# Side-chain replacements in a nanobody against a Mycoplasma thioredoxin family protein

The target is a thioredoxin family protein from Mycoplasma: MLKVVKKDDKLDLSGPKNMVLFTATWCGMCSMFKPVVEEFVSKHDEVVVYSVDVDENRELAREYGVTSIPSYYIIENDKMVDSKVGFIPLPQLEKLVLG

The starting nanobody, numbered sequentially along its chain, is: EVQLVESGGGVVQPGGSLRLSCAASGFTFSSSNMYWYRQAAGIERELIASILFTGVTSYVDSVKGRFTISRDNSENTMYLQMNSLRAEDTGLYYCTALEIVDPPGGVRLEEYWGQGTLVTVSS

The two are predicted to dock like this:
């Protein structure tokens, strides 16, 4: 499931598999990564992906210490277990998130 | 050395206007997103306006239609035109910048803050 995070949304990261993805509309690499993320969530409906625009959600980006985009954080049961920066193809994303 | 220097704050009557400026140096202004925050006493800072390096602007609802953000890349300066000022607009106004560096492997972001300029709206 892909959720676009809006101002004042709370992230529910208590589930078994979550990814928080930081992006921007002007970011070319983020645009290249978007189809990969969309295919990933279509194949793996047990994973919740939160898409966070860094311009609209500055405070959340600061909370995560985001200094590069696209960046994504893998969270299981409210605990960060991994993170990565930059584009990766679908098989690598599957390995990162699903293990 | 990165510097963001705000100016143009002051005391103004309700319904009045002010124009804030933010002069930037020490980073690539033309590839940076620029933001105005305000902070009333005892409250967390609030993002009120943004202007991306692309020229796209955004505003919080409480200032929409009254405030206009703009930038001049040739002067490395961002502006905030504040019209129809209200007492609730009183606060310390900060200029911030998000410098965008696009190396291979991902876009790198660096955030900078100014010291703020005080705006007081009172009769």
């Amino acid at each position: 499931m892909l959720k676009v995070v809006k101002k004042d949304d709370k992230l529910d990261l208590s589930g078994p598999k979550n990814m928080v993805l930081f992006t921007a509309t002007w970011c070319g690499m983020c645009s290249m990564f978007k189809p990969v993320v969309e295919e990933f969530v279509s194949k793996h409906d047990e994973v919740v992906v939160y898409s966070v625009d860094v311009d609209e959600n500055r405070e959340l980006a600061r909370e995560y210490g985001v200094t590069s985009i696209p960046s994504y954080y893998i969270i299981e049961n409210d605990k960060m277990v991994d993170s990565k920066v930059g584009f990766i193809p679908l098989p690598q994303l599957e390995k990162l998130v699903l293990g | 050395e990165v510097q963001l220097v705000e100016s143009g704050g002051g005391v103004v009557q309700p319904g009045g206007s002010l124009r804030l400026s933010c002069a930037a140096s020490g980073f690539t202004f033309s590839s940076s997103n620029m933001y105005w925050y305000r902070q009333a006493a005892g409250i967390e800072r609030e993002l009120i306006a943004s202007i991306l390096f692309t020229g796209v602007t955004s505003y919080v609802d409480s200032v929409k239609g009254r405030f206009t953000i703009s930038r001049d890349n040739s002067e490395n300066t961002m502006y905030l035109q504040m019209n129809s000022l209200r007492a609730e607009d009183t606060g310390l106004y900060y200029c911030t910048a998000l410098e965008i560096v696009d190396p291979p492997g991902g876009v790198r972001l660096e955030e900078y803050w100014g010291q703020g300029t005080l705006v007081t709206v009172s009769s």

All structures and binding effects here are computed rather than measured, and may be mistaken.

## 1. E111Q

The first candidate carries E111Q in the binder's CDR3 loop, where glutamate forms salt bridges with target R58 and R62. Once the replacement is made, the predicted interaction is undermined, and the starting design remains the incumbent. No reliable bound structure emerges. Glutamine has nearly the same shape as glutamate, so the missing negative charge is the likely cause.

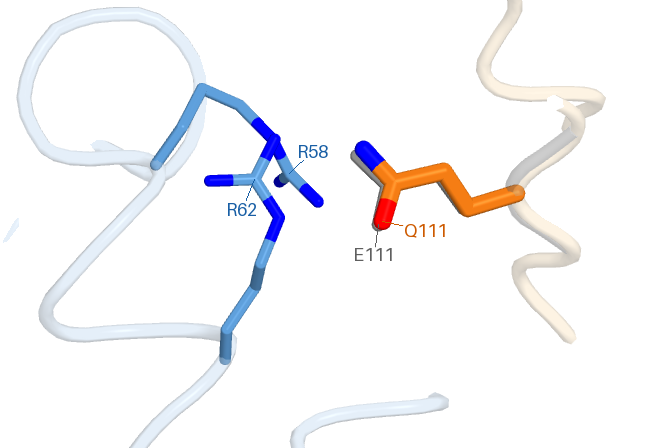
E111Q laid onto the earlier pose near target R58 and R62, with the old side chain gray, the new one orange and target residues blue. The close-ups each come from a single predicted structure, whose polar contacts are dashed; the text counts only contacts that most of the models share.

## 2. L52F

L52F replaces a CDR2 leucine that rests against target D55. Against the incumbent, this candidate likely loses on predicted binding and is set aside. Its placement on the target is uncertain, but a rigid aromatic ring may fit poorly in the space leucine occupies.

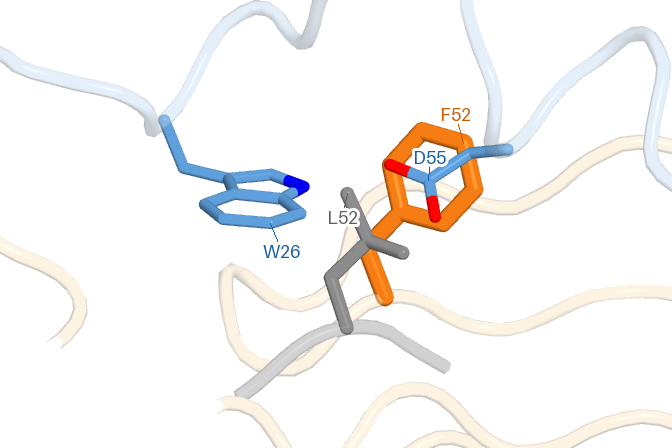
L52F beside target W26 and D55.

## 3. Y35L and L109I

Y35L removes a CDR1 tyrosine that hydrogen-bonds to target D55 and lies against R58. L109I alters a CDR3 leucine that contacts target T67 and I69 and shares a backbone hydrogen bond with T67. As modelled, the pair is a loss for binding and is dropped. The new contacts cannot be assigned. Losing the ring could be responsible, as could isoleucine's branching next to the bonded backbone.

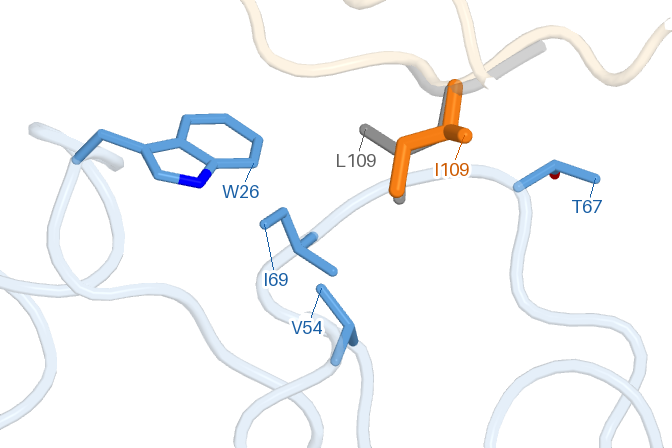
L109I among target W26, V54, T67 and I69.

## 4. G106L

G106L adds a side chain to a CDR3 glycine that only grazes target M29 and I69. Compared with the incumbent, this binder shows essentially no change in predicted affinity, so glycine stays. The leucine settles against target S68 and V85. That packing may be offset by the loss of glycine's backbone freedom, since added contact need not mean added stability.

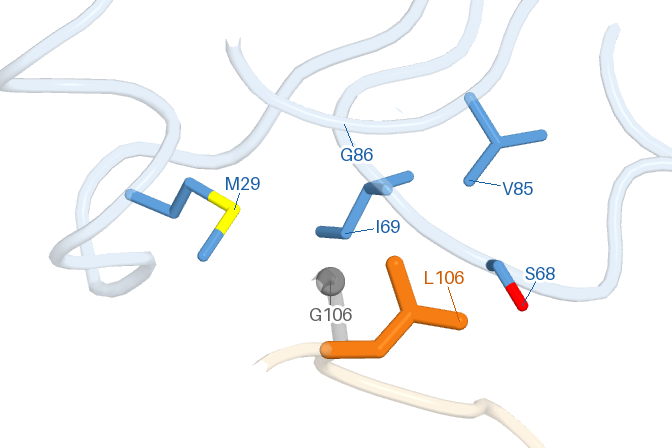
G106L with target M29, S68, I69, V85 and G86.

## 5. V107R

V107R changes a CDR3 valine that nestles against target W26 and I69, with a backbone hydrogen bond to I69. The replacement is predicted to weaken binding, and valine is retained. No dependable pose is found. A long, charged arginine probably suits these nonpolar neighbors poorly, because burying a charge means stripping away its water.

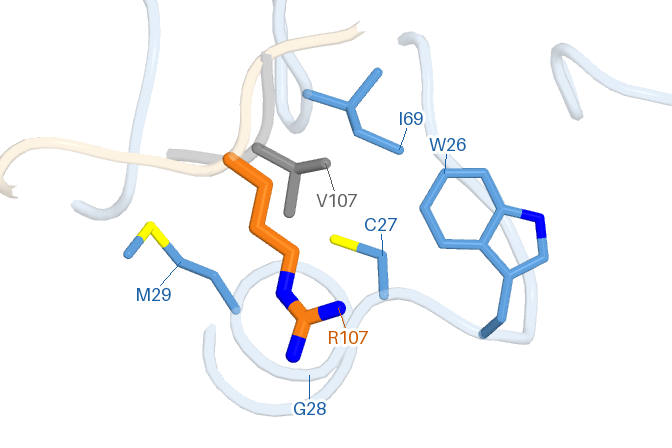
V107R near target W26, C27, G28, M29 and I69.

## 6. E111Y

E111Y puts an aromatic ring in place of the CDR3 glutamate paired with target R58 and R62. The computed effect on binding is unfavorable, and the incumbent stands. The bound arrangement is unresolved. Tyrosine can stack against arginine, but like glutamine it is neutral, which again suggests that this position needs a negative charge.

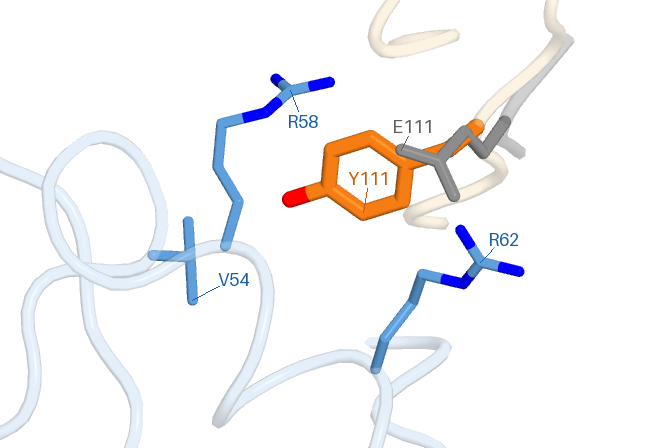
E111Y with target V54, R58 and R62.

## 7. L52T

L52T shortens the CDR2 side chain that meets target D55 and gives it a hydroxyl group. With this replacement, the modelled interaction is undermined, so leucine remains. The candidate cannot be placed with confidence. Since both larger phenylalanine and smaller threonine fare worse, leucine's particular size and shape seem to matter.

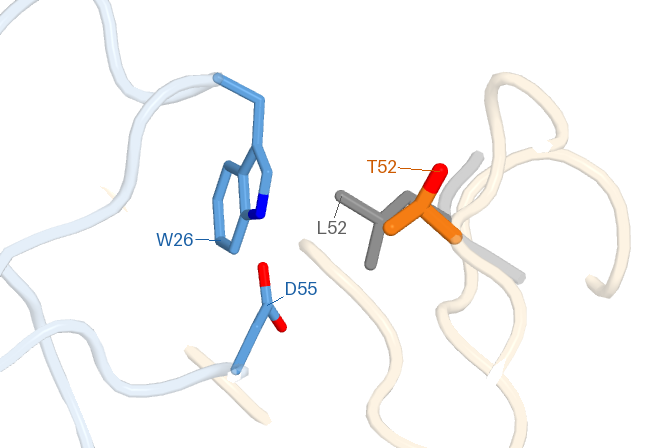
L52T beside target W26 and D55.

## 8. Y35V and F53Y

Y35V trims the CDR1 tyrosine that engages target D55 and R58, while F53Y adds a hydroxyl to the CDR2 ring lying against target W26. Against the incumbent, the pair is expected to lose on binding and is not kept. There is no trustworthy pose to inspect. As in candidate 3, a loss accompanies removal of the ring at binder position 35, although F53Y may contribute.

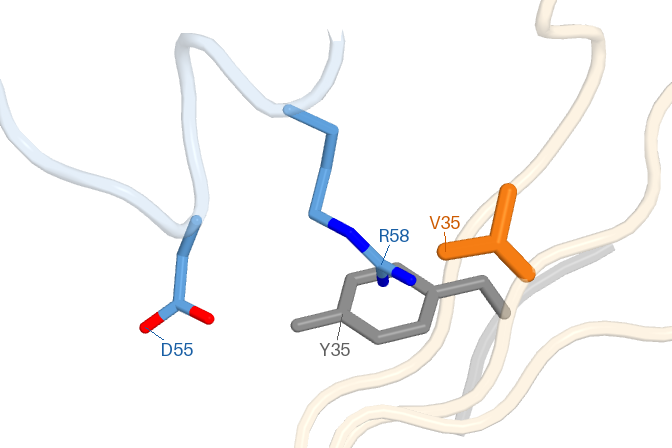
Y35V beside target D55 and R58.

## 9. Y35W and V101I

Y35W exchanges the same CDR1 tyrosine, with its hydrogen bond to target D55 and packing against R58, for tryptophan. V101I enlarges a CDR3 residue with no steady target contact. As modelled, the pair is a large gain for binding and becomes the incumbent.

Binder W35 gives up the hydrogen bond and lies against both D55 and R58, while I101 still makes no lasting contact. The broad indole ring plausibly covers this patch better, as even charged side chains offer carbon atoms to pack against. An indirect contribution from V101I cannot be excluded.

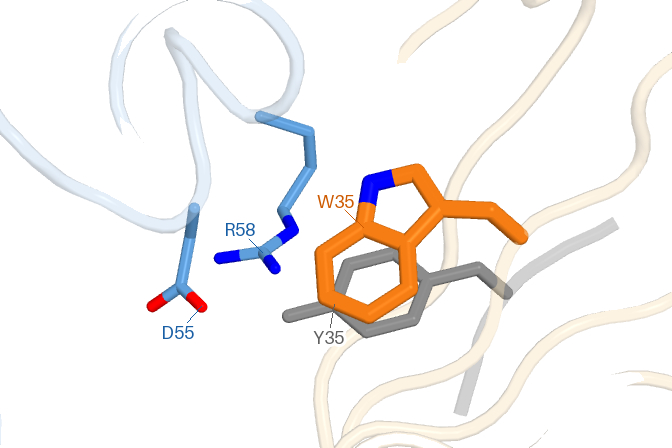
Y35W beside target D55 and R58.

## 10. I100W

I100W enlarges a CDR3 isoleucine that leans on target W26. Compared with the new incumbent, this binder shows a large loss of predicted affinity and is discarded. No convincing complex is obtained. Binder F53 and V107 also gather around W26, so there may be too little room for another bulky ring.

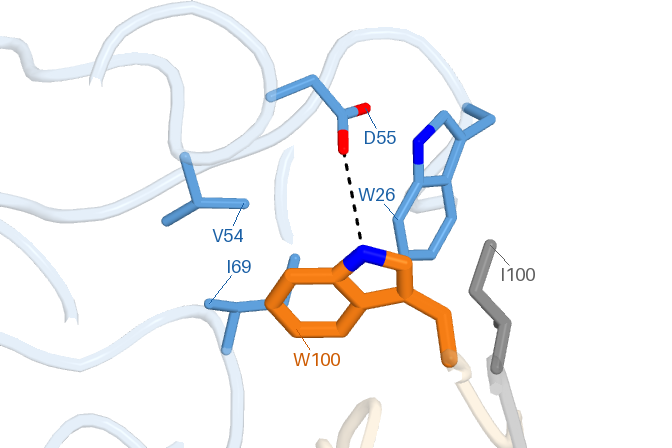
I100W among target W26, V54, D55 and I69.

## 11. G105F and R108P

G105F and R108P alter CDR3 residues at the fringe of the interface: the glycine brushes target M29, and the arginine brushes T67 and S68. Together they are predicted to weaken binding greatly, and neither is kept. Their contacts remain undetermined. Removing glycine and introducing proline both restrict the backbone, which could disturb the neighboring hydrogen bonds of binder V107 and L109.

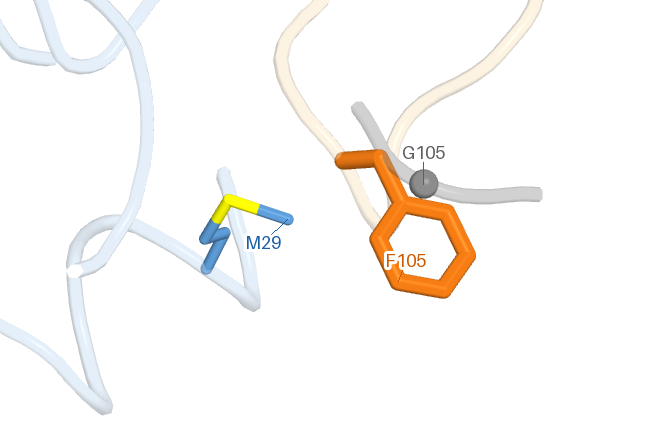
G105F near target M29.

## 12. P103G

P103G replaces a CDR3 proline that has no persistent contact with the target. The computed effect on binding is favorable, and this candidate becomes the incumbent. Glycine makes no steady contact either, so contacts do not explain the gain. One possibility is that a more flexible loop seats its binding residues with less strain.

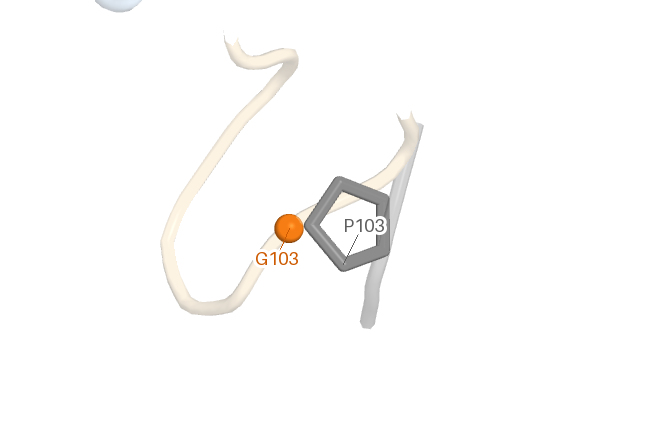
P103G, with the old binder laid onto the new pose and no target residue close enough to draw.

## 13. W35Y and E111D

W35Y returns tyrosine to the CDR1 site that covers target D55 and R58. E111D shortens the CDR3 glutamate, which forms salt bridges with target R58 and R62 and now also packs against R62. Once both are made, the predicted interaction is undermined, and the incumbent is unchanged.

Binder Y35 hydrogen-bonds to D55 and touches both D55 and R58, while D111 keeps the salt bridges but loses the packing. Nearby, binder Y37 trades its hydrogen bond to R62 for contact with R58, and binder T96 gains a hydrogen bond to R58. The smaller side chains may cover the target less well despite the new hydrogen bonds, but their effects cannot be separated.

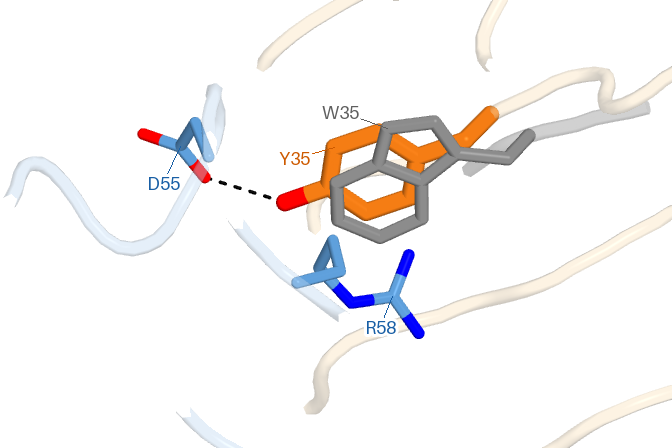
W35Y beside target D55 and R58.

## 14. W35H and V107L

W35H puts a smaller ring in the CDR1 position facing target D55 and R58. V107L lengthens the CDR3 valine that contacts target W26 and I69. Against the incumbent, the pair likely loses heavily on predicted binding and is rejected.

Binder H35 only skims D55. L107 keeps the backbone hydrogen bond to I69, but its packing shifts to target W26 and C27, and binder E111 no longer packs against R62. Poorer fit at either replaced position could account for the loss.

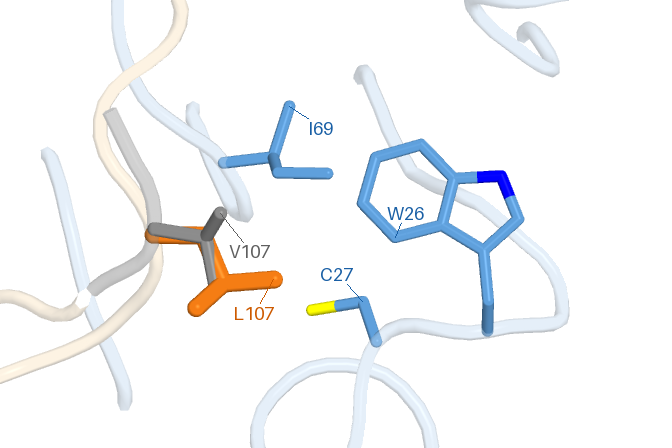
V107L with target W26, C27 and I69.

## 15. L109W

L109W enlarges a CDR3 leucine that, in the incumbent, touches target W26 and T67 and bonds to the backbone of T67. As modelled, this is a loss for binding, so leucine stays.

The tryptophan preserves the backbone bond and reaches target V54, V66, T67 and I69, while binder R108 gains contact with S68. However, position 109 no longer meets W26, and binder E111 loses its packing against R62. The ring may win its wider reach at the expense of the surrounding fit.

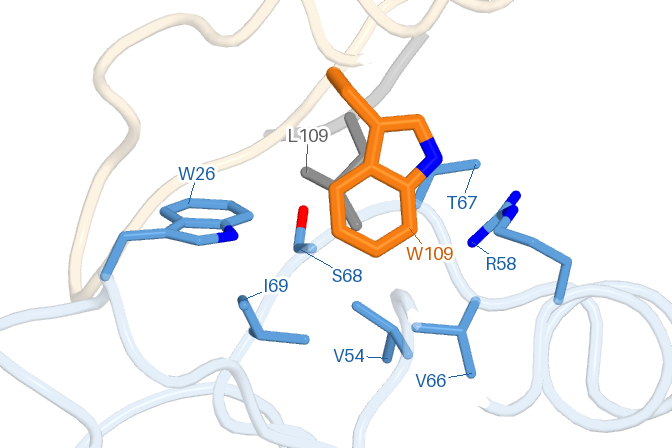
L109W among target W26, V54, R58, V66, T67, S68 and I69.

## 16. S31R

S31R places a positive charge at a CDR1 position with no stable target contact. The replacement is predicted to improve binding and is carried forward. R31 itself makes no steady contact, but binder framework residue R45 gains a salt bridge with target E59, and binder L109 loses contact with W26. The benefit may be indirect, through electrostatics or a small shift in pose, and the contacts do not establish how.

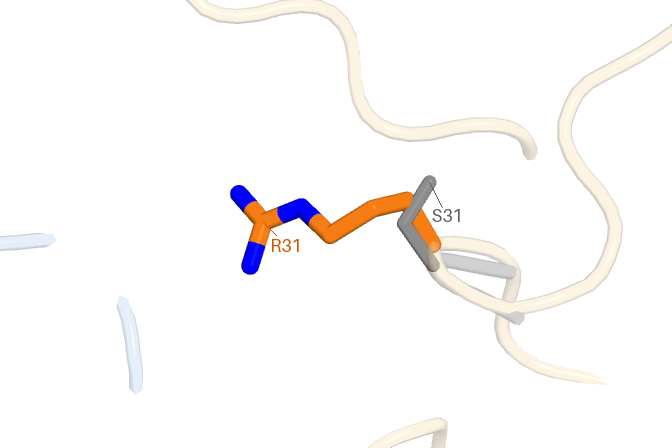
S31R, with no target residue close enough to draw.

## What the predictions favor

The best design overall is candidate 16, which carries S31R, Y35W, V101I and P103G and is predicted to bind far better than the start.

Its sequence is: EVQLVESGGGVVQPGGSLRLSCAASGFTFSRSNMWWYRQAAGIERELIASILFTGVTSYVDSVKGRFTISRDNSENTMYLQMNSLRAEDTGLYYCTALEIIDGPGGVRLEEYWGQGTLVTVSS

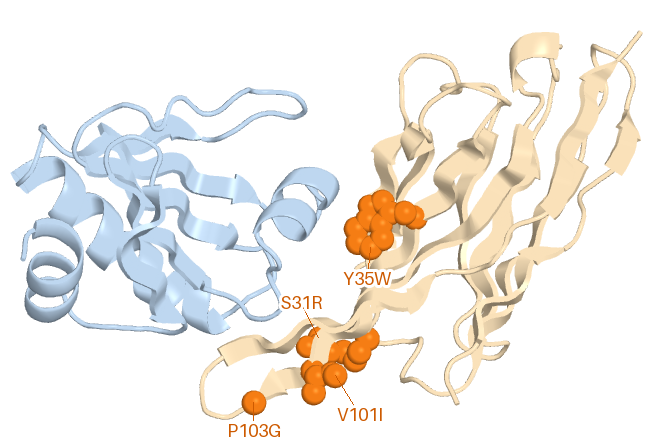
The final complex, with the target pale blue, the binder pale orange and the side chains at S31R, Y35W, V101I and P103G as orange spheres.

At the target's charged patch, the predictions favor a negative side chain at binder position 111, facing R58 and R62, and leucine at 52, against D55. The best designs also lay tryptophan at 35 across D55 and R58, although that position is never varied alone. Binder N33 and Y37 supply hydrogen bonds, and L98 and W113 add packing. Binder R45 pairs with target E59, though it also sits near the like charge of R62.

Around target W26, T67 and I69, the predictions favor moderately sized nonpolar side chains at binder I100, V107 and L109, alongside the ring of F53. The CDR3 backbone should remain able to hydrogen-bond to T67 and I69. Away from direct contact, glycine at binder position 103 and arginine at 31 are favored for less certain reasons.

The changes to avoid in the binder, on these predictions, are a neutral residue at 111, arginine at 107, tryptophan at 100 or 109, a resized side chain at 52, and probably a smaller residue at 35 or a stiffer backbone around 105 to 108.